The target was a RapZ C-terminal domain-containing protein from Nocardiopsaceae.

Target sequence: MQDVHVISFGYLHGDAPDDAHLVADLRDHFLNPAPHLPNLVFPDARVREHVLATPGVSALAEALVAAAEALVAGPGTEDVVLAVGCSGGEHRAPTVARDVAERLRGRGHTVDLAHRELRGHADHGQDRGEGRPARPV

Starting nanobody, numbered sequentially along the chain: EVQLVESGGGVVQPGGSLRLSCAASGFKIKYYDMYWYRQAAGIERELIATITYSGSTTYVDSVKGRFTISRDNSENTMYLQMNSLRAEDTGLYYCARDDFDNSGEYYWGQGTLVTVSS

The predicted pose of the binder on its target:
Amino acid sequence: MQDVHVISFGYLHGDAPDDAHLVADLRDHFLNPAPHLPNLVFPDARVREHVLATPGVSALAEALVAAAEALVAGPGTEDVVLAVGCSGGEHRAPTVARDVAERLRGRGHTVDLAHRELRGHADHGQDRGEGRPARPV
Amino acid sequence: EVQLVESGGGVVQPGGSLRLSCAASGFKIKYYDMYWYRQAAGIERELIATITYSGSTTYVDSVKGRFTISRDNSENTMYLQMNSLRAEDTGLYYCARDDFDNSGEYYWGQGTLVTVSS
């Protein structure tokens, strides 16, 4: 059974998956919500609410689900990789990626979710051995 | 279902070596940062080594230069090579992966025991 891999990333960090079959770039059409969400990042419910209420975001999520399903339906057996990017990878991209993963799972797909800019919680410290600099909004 | 199974623990003398394995199933390790933790009796689990999805590695100071984390994506397995073992390295060793569906949590293996007897 093919797995679907949904990966969120930030373009500022240059860490887009190099093997993605589908890429959604959220930067230019879905404005950075950070000014309305001071000091909040995914997975805060207020971040999710703001991002998902943005006109066009829900429709994009449905389109990404349909595109992923089309690839799964093909005769090829490779897993499907869907990448979702925004500028910093902390608000828009992880919210949309989770929403798409939830939709795909609700339709019976096996889905792995990763957020490349959201590593461990505070009690795991700096898992990569470095902190990240403050990002422009 | 995500599962992590550690193996390779045992009893060694100080200065000895062990190689731990973490066999992963239900996901592809190539897409995730992976971690080794250890837990000595009476102490909380501590992070000791990380390998990122891109292959970069980090270590806590107490193991740096003695332990090497690695992975084999084709076998879906992560490793910890432990050299120059010391009594303070005794404990349960766990592999872990972030659980992005439950923020702030990890998937954990069951652990493998390493005993360094003086």

All structures and outcomes here were computed, and none was checked by experiment.

Introduced into the starting binder, G104N was a neutral change for predicted binding. Gly104, in CDR3, had only grazed the target's His121, whereas asparagine lay against target Asp123 and hydrogen-bonded to its backbone. The pose shifted, and the binder's Tyr53 gained a hydrogen bond to target Asp15. These polar contacts may only have repaid the cost of displacing water, and the starting design remained the incumbent.

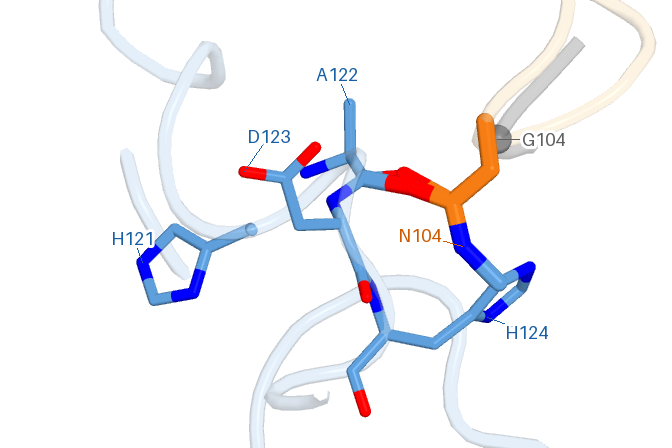
G104N near target His121 and Asp123, with the old side chain in gray, the new one in orange and target residues in blue. The close-ups each come from a single predicted structure, whose polar contacts are dashed; a bond that most other predictions lack is treated as absent in the text.

The binder was next modified through Y53F, and its predicted affinity held steady. This CDR2 residue rested against the target's Arg116 as either tyrosine or phenylalanine, which suggested that the ring made the contact and the hydroxyl added little. Tyrosine was retained.

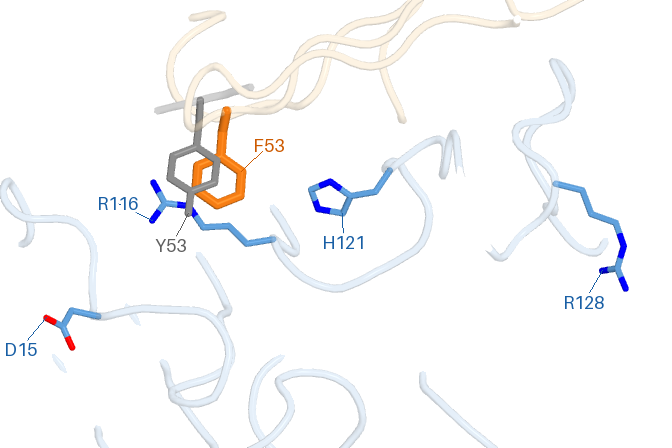
Y53F with target Asp15, Arg116, His121 and Arg128.

What G104D did was leave modelled binding as it was. Glycine's faint contact with target His121 became a hydrogen bond, but one made by the binder's backbone. The added carboxylate found no steady partner, and the mutation was set aside.

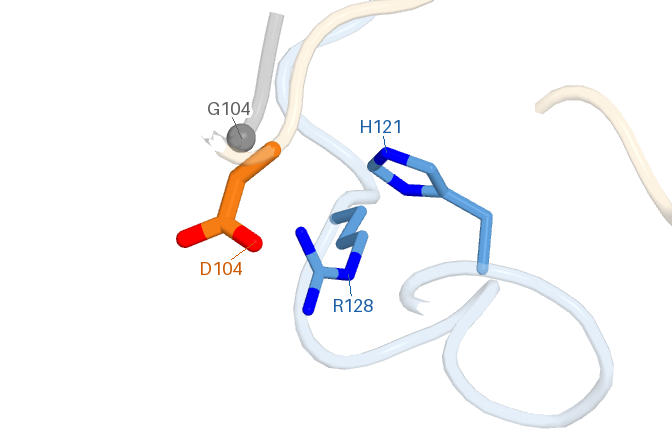
G104D beside target His121 and Arg128.

The Y106K mutant looked like a wash in the prediction. Tyr106, in CDR3, had brushed the target's Gly120 and Asp127, and lysine did no more than brush target Ala122. With both side chains at the fringe of the interface, there was probably little to lose or gain.

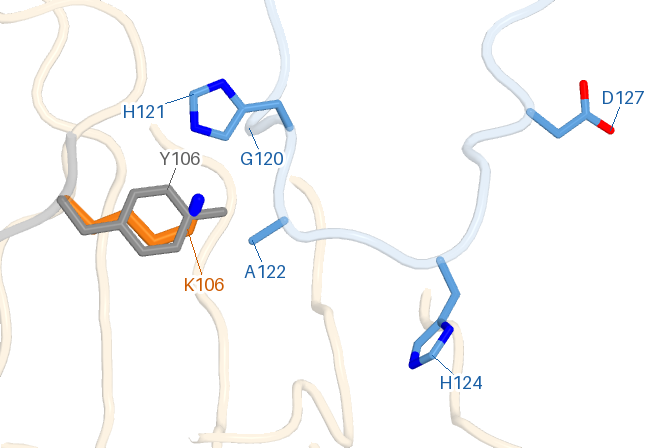
Y106K near target Gly120, Ala122 and Asp127.

Carrying T50V, the modelled complex appeared as stable as the incumbent. Neither threonine nor the similarly shaped, nonpolar valine made lasting contact with the target from this CDR2 position. In the shifted pose, the binder's Tyr31 settled against target Asp19, and its Tyr32 gained packing and a hydrogen bond with target Asp112. These indirect gains brought no net benefit, so the incumbent stayed.

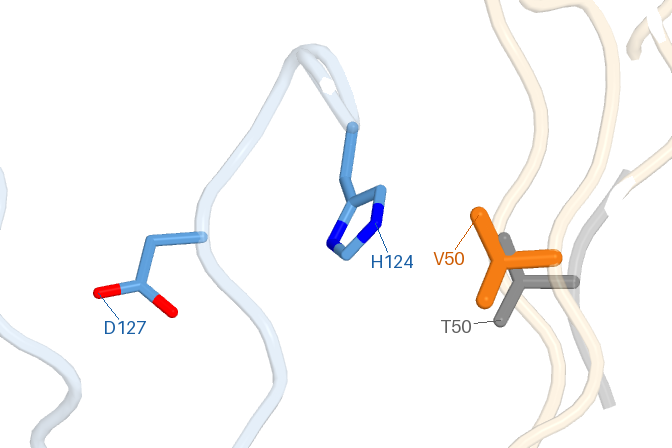
T50V shown with target His124 and Asp127.

The CDR1 mutation K28E was a setback for predicted binding. Lys28 had lain against the target's His5, but the mutant could not be placed reliably, so its contacts were unknown. The nearby target Asp79 might have repelled a glutamate, although that was only an inference from the charges. Lysine stayed.

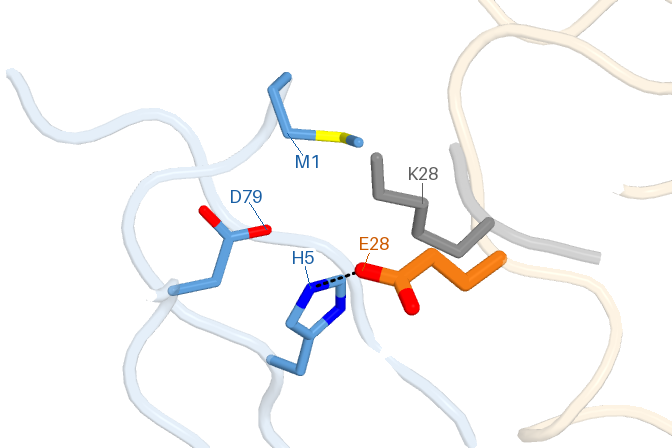
K28E with target Met1, His5 and Asp79.

With the binder modified through D98Q, computed affinity was essentially unchanged. Asp98, in CDR3, had hydrogen-bonded to the backbone of target Gly120, while glutamine merely skimmed that loop from Leu118 to Gly120. Elsewhere, the binder's Leu47 met target His121 and its Tyr53 hydrogen-bonded to target Asp15, possibly offsetting the loss. The mutation was not kept.

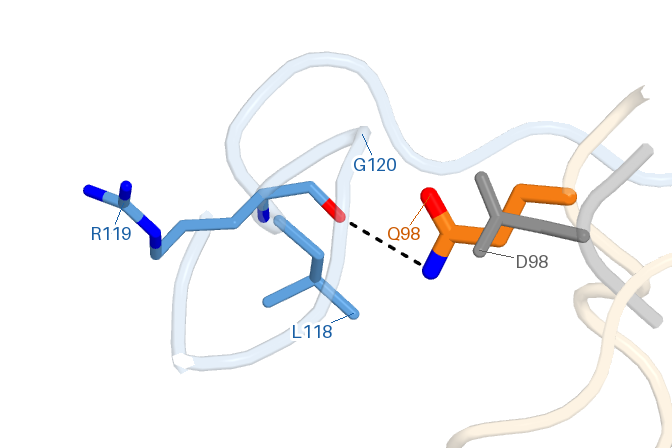
D98Q beside target Leu118, Arg119 and Gly120.

What Y31Q did was reduce predicted binding sharply. Tyr31, in CDR1, had laid its ring on the target's strand residues His5 and Ile7 while hydrogen-bonding to target Asp19. The glutamine design yielded no trustworthy pose and was dropped. Glutamine can form hydrogen bonds but has no broad, flat face, so lost aromatic packing was a plausible cause.

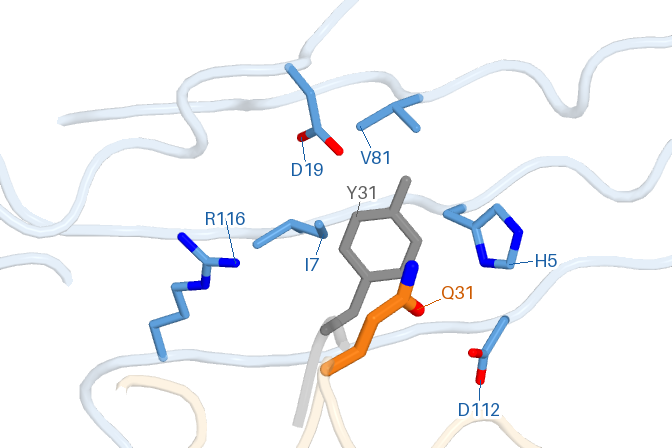
Y31Q among target His5, Ile7, Asp19 and Val81.

Introduced into CDR3, S103L was an improvement for predicted binding. Serine had touched only the target's Pro43, whereas leucine covered both Pro43 and the neighbouring Phe42. A larger nonpolar side chain probably suited this hydrophobic loop patch by shielding more of it from water. The binder's Tyr31 also gained packing against target Asp19 as the pose adjusted. This design became the incumbent.

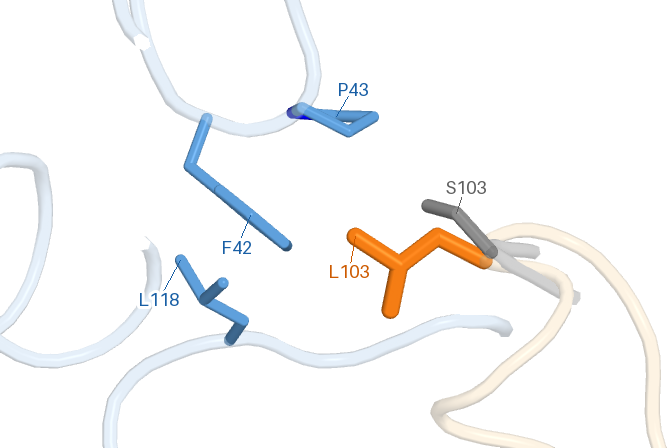
S103L with target Phe42, Pro43 and Leu118.

The new incumbent was modified through Y32H, and its predicted affinity rose. Tyr32, in CDR1, had hydrogen-bonded to the backbone of target Leu113 and leaned on target Ala114. Histidine instead engaged Asp112 on the same strand, through both packing and a hydrogen bond. The smaller polar ring may have fitted better beside that carboxylate, though similar contacts from tyrosine had not helped the T50V design. Y32H was carried forward with S103L.

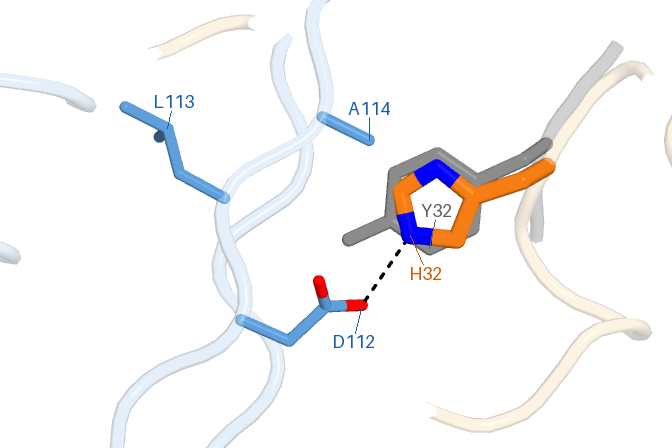
Y32H alongside target Asp112, Leu113 and Ala114.

Y53W left computed binding where it was. Tryptophan lay against the target's Arg116 as tyrosine had, and the larger ring picked up no further partner. Together with the phenylalanine result, this suggested that the arginine accepted an aromatic face with little regard for its size. The incumbent kept Tyr53.

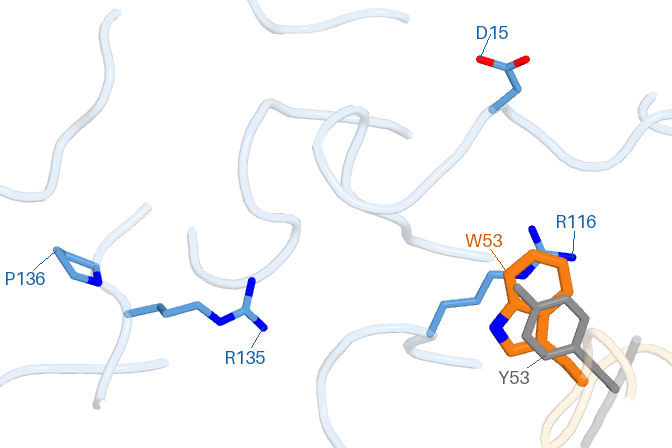
Y53W near target Asp15, Arg116, Arg135 and Pro136.

The G104D mutant, now built on Leu103 and His32, again looked level with the incumbent in predicted binding. Glycine's glancing contacts with target Gly120 and His121 gave way to equally faint ones with target Ala122 and Arg132. Aspartate formed no salt bridge with that arginine, and glycine was retained.

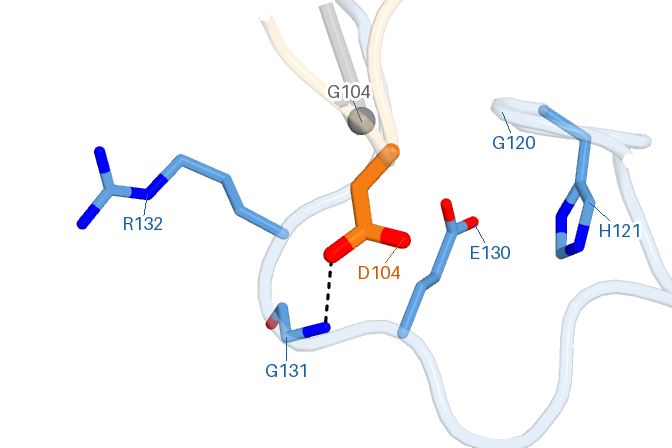
G104D shown with target Gly120, His121 and Arg132.

Carrying D101W, the modelled complex appeared more stable than the incumbent. Asp101, in CDR3, had formed a salt bridge with the target's Arg105. Tryptophan gave that up but nestled against Arg98, Ala101, Glu102 and Arg105 on the target's helix and Val111 and Leu113 on its strand, while its own backbone hydrogen-bonded to target Arg98. Long charged side chains have nonpolar stems, so this apparently polar site could accommodate an indole ring. Burying that surface probably outweighed the lost ion pair. D101W joined Y32H and S103L in the incumbent.

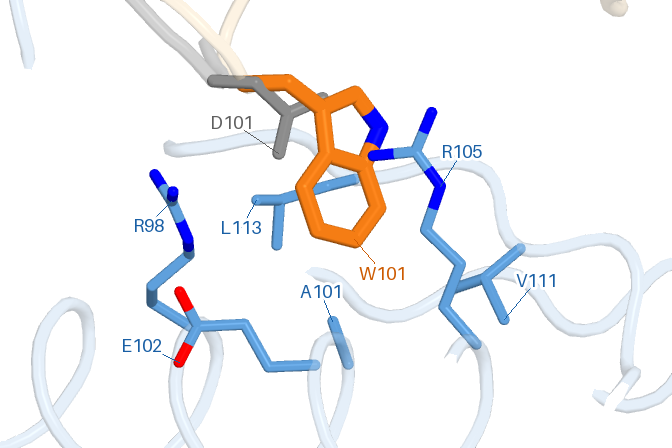
D101W among target Arg98, Ala101, Glu102, Arg105, Val111 and Leu113.

Introduced into this binder, R97E was a major setback for predicted binding. In the incumbent, Arg97 of CDR3 formed a salt bridge with the target's Asp112, while glutamate held no lasting contact with the target. The reversal removed that pairing and probably added repulsion near the same aspartate that the binder's His32 engaged. Arginine stayed.

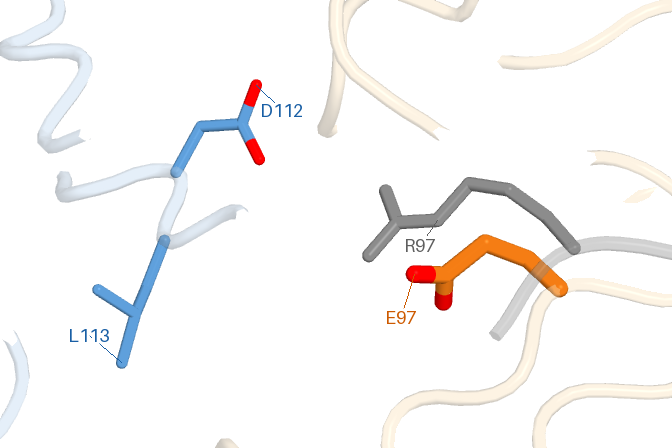
R97E beside target Asp112 and Leu113.

When the binder was modified through Y31A, its predicted affinity fell steeply. Tyr31 had packed against the target's His5, Ile7 and Asp19 and hydrogen-bonded to that aspartate, but alanine only grazed target Ala114. The salt bridge from the binder's Lys30 to target Asp19 disappeared too. Tyrosine therefore seemed to position its neighbour as well as supply a ring that neither alanine nor glutamine could replace, and it was kept.

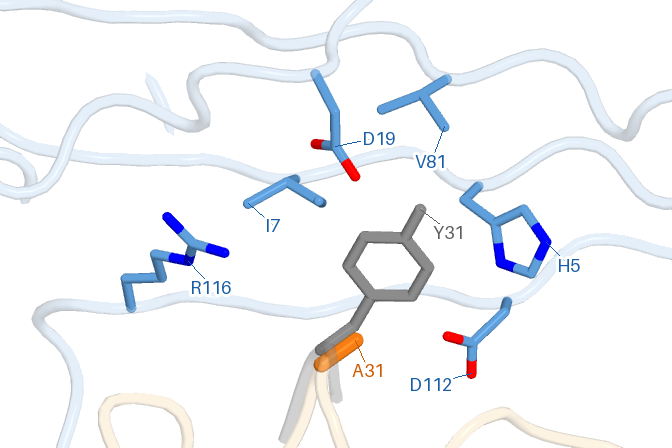
Y31A with target His5, Ile7, Asp19 and Val81.

What the reversion H32Y did was reduce modelled binding. His32 had hydrogen-bonded to target Asp112 and rested against it and target Ala114. Tyrosine also bonded to Asp112, added a hydrogen bond to the backbone of target Leu113, and packed against Leu113 and Ala114. The Asp112 hydrogen bond alone therefore could not explain the preference for histidine. Ring size may have mattered, but the contacts did not settle the question, and His32 stayed.

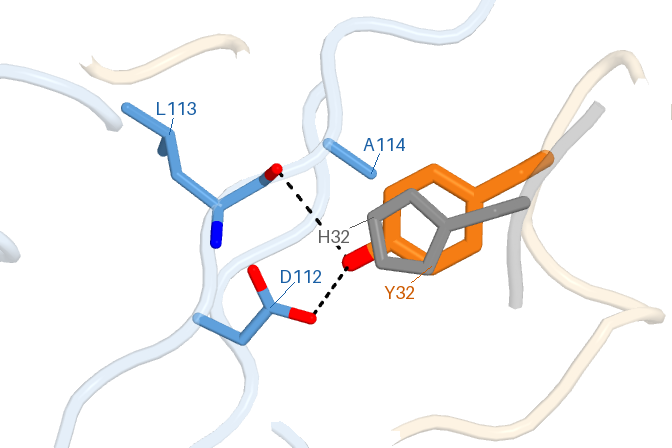
H32Y alongside target Asp112, Leu113 and Ala114.

The best design overall carried Y32H, D101W and S103L. It was predicted to bind far better than the starting nanobody, with a confidently modelled interface.

Final sequence: EVQLVESGGGVVQPGGSLRLSCAASGFKIKYHDMYWYRQAAGIERELIATITYSGSTTYVDSVKGRFTISRDNSENTMYLQMNSLRAEDTGLYYCARDDFWNLGEYYWGQGTLVTVSS

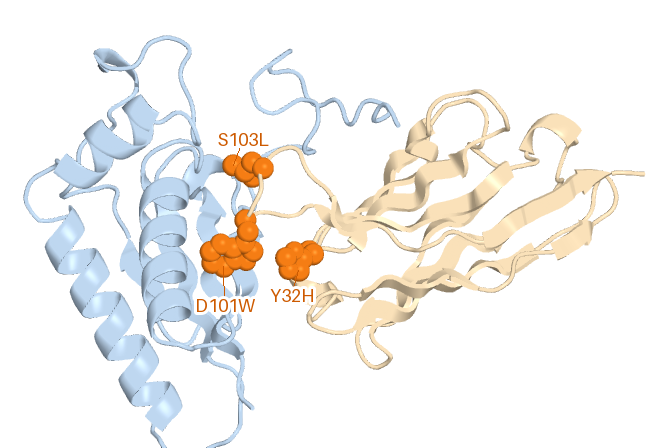
The whole final complex, with the target in pale blue, the binder in pale orange and the side chains that differ from the start as orange spheres.

The predictions favored a binder that covered the target's nonpolar patches and met its aspartates with complementary partners. In CDR3, that meant a large aromatic at position 101, between the target's helix and its Val111 and Leu113, and a hydrophobic side chain at 103 against target Phe42 and Pro43. They also favored a positive charge at binder position 97 and histidine at 32, both facing target Asp112. In CDR1, they called for tyrosine at 31, spanning target His5, Ile7 and Asp19, and for lysine over glutamate at 28, which paired with target Asp79 in the final model. The binder's Lys30 bridged to target Asp19 and its Phe100 lay along target Leu113 to His115, but neither was tested by mutation.

The changes to avoid, on these predictions, were removing the ring at binder position 31, placing an acid at 28 or 97, and returning to tyrosine at 32. Binder positions 50, 53, 98, 104 and 106 tolerated the mutations tried without benefiting, and an extra hydrogen bond was by itself a poor guide to better predicted binding.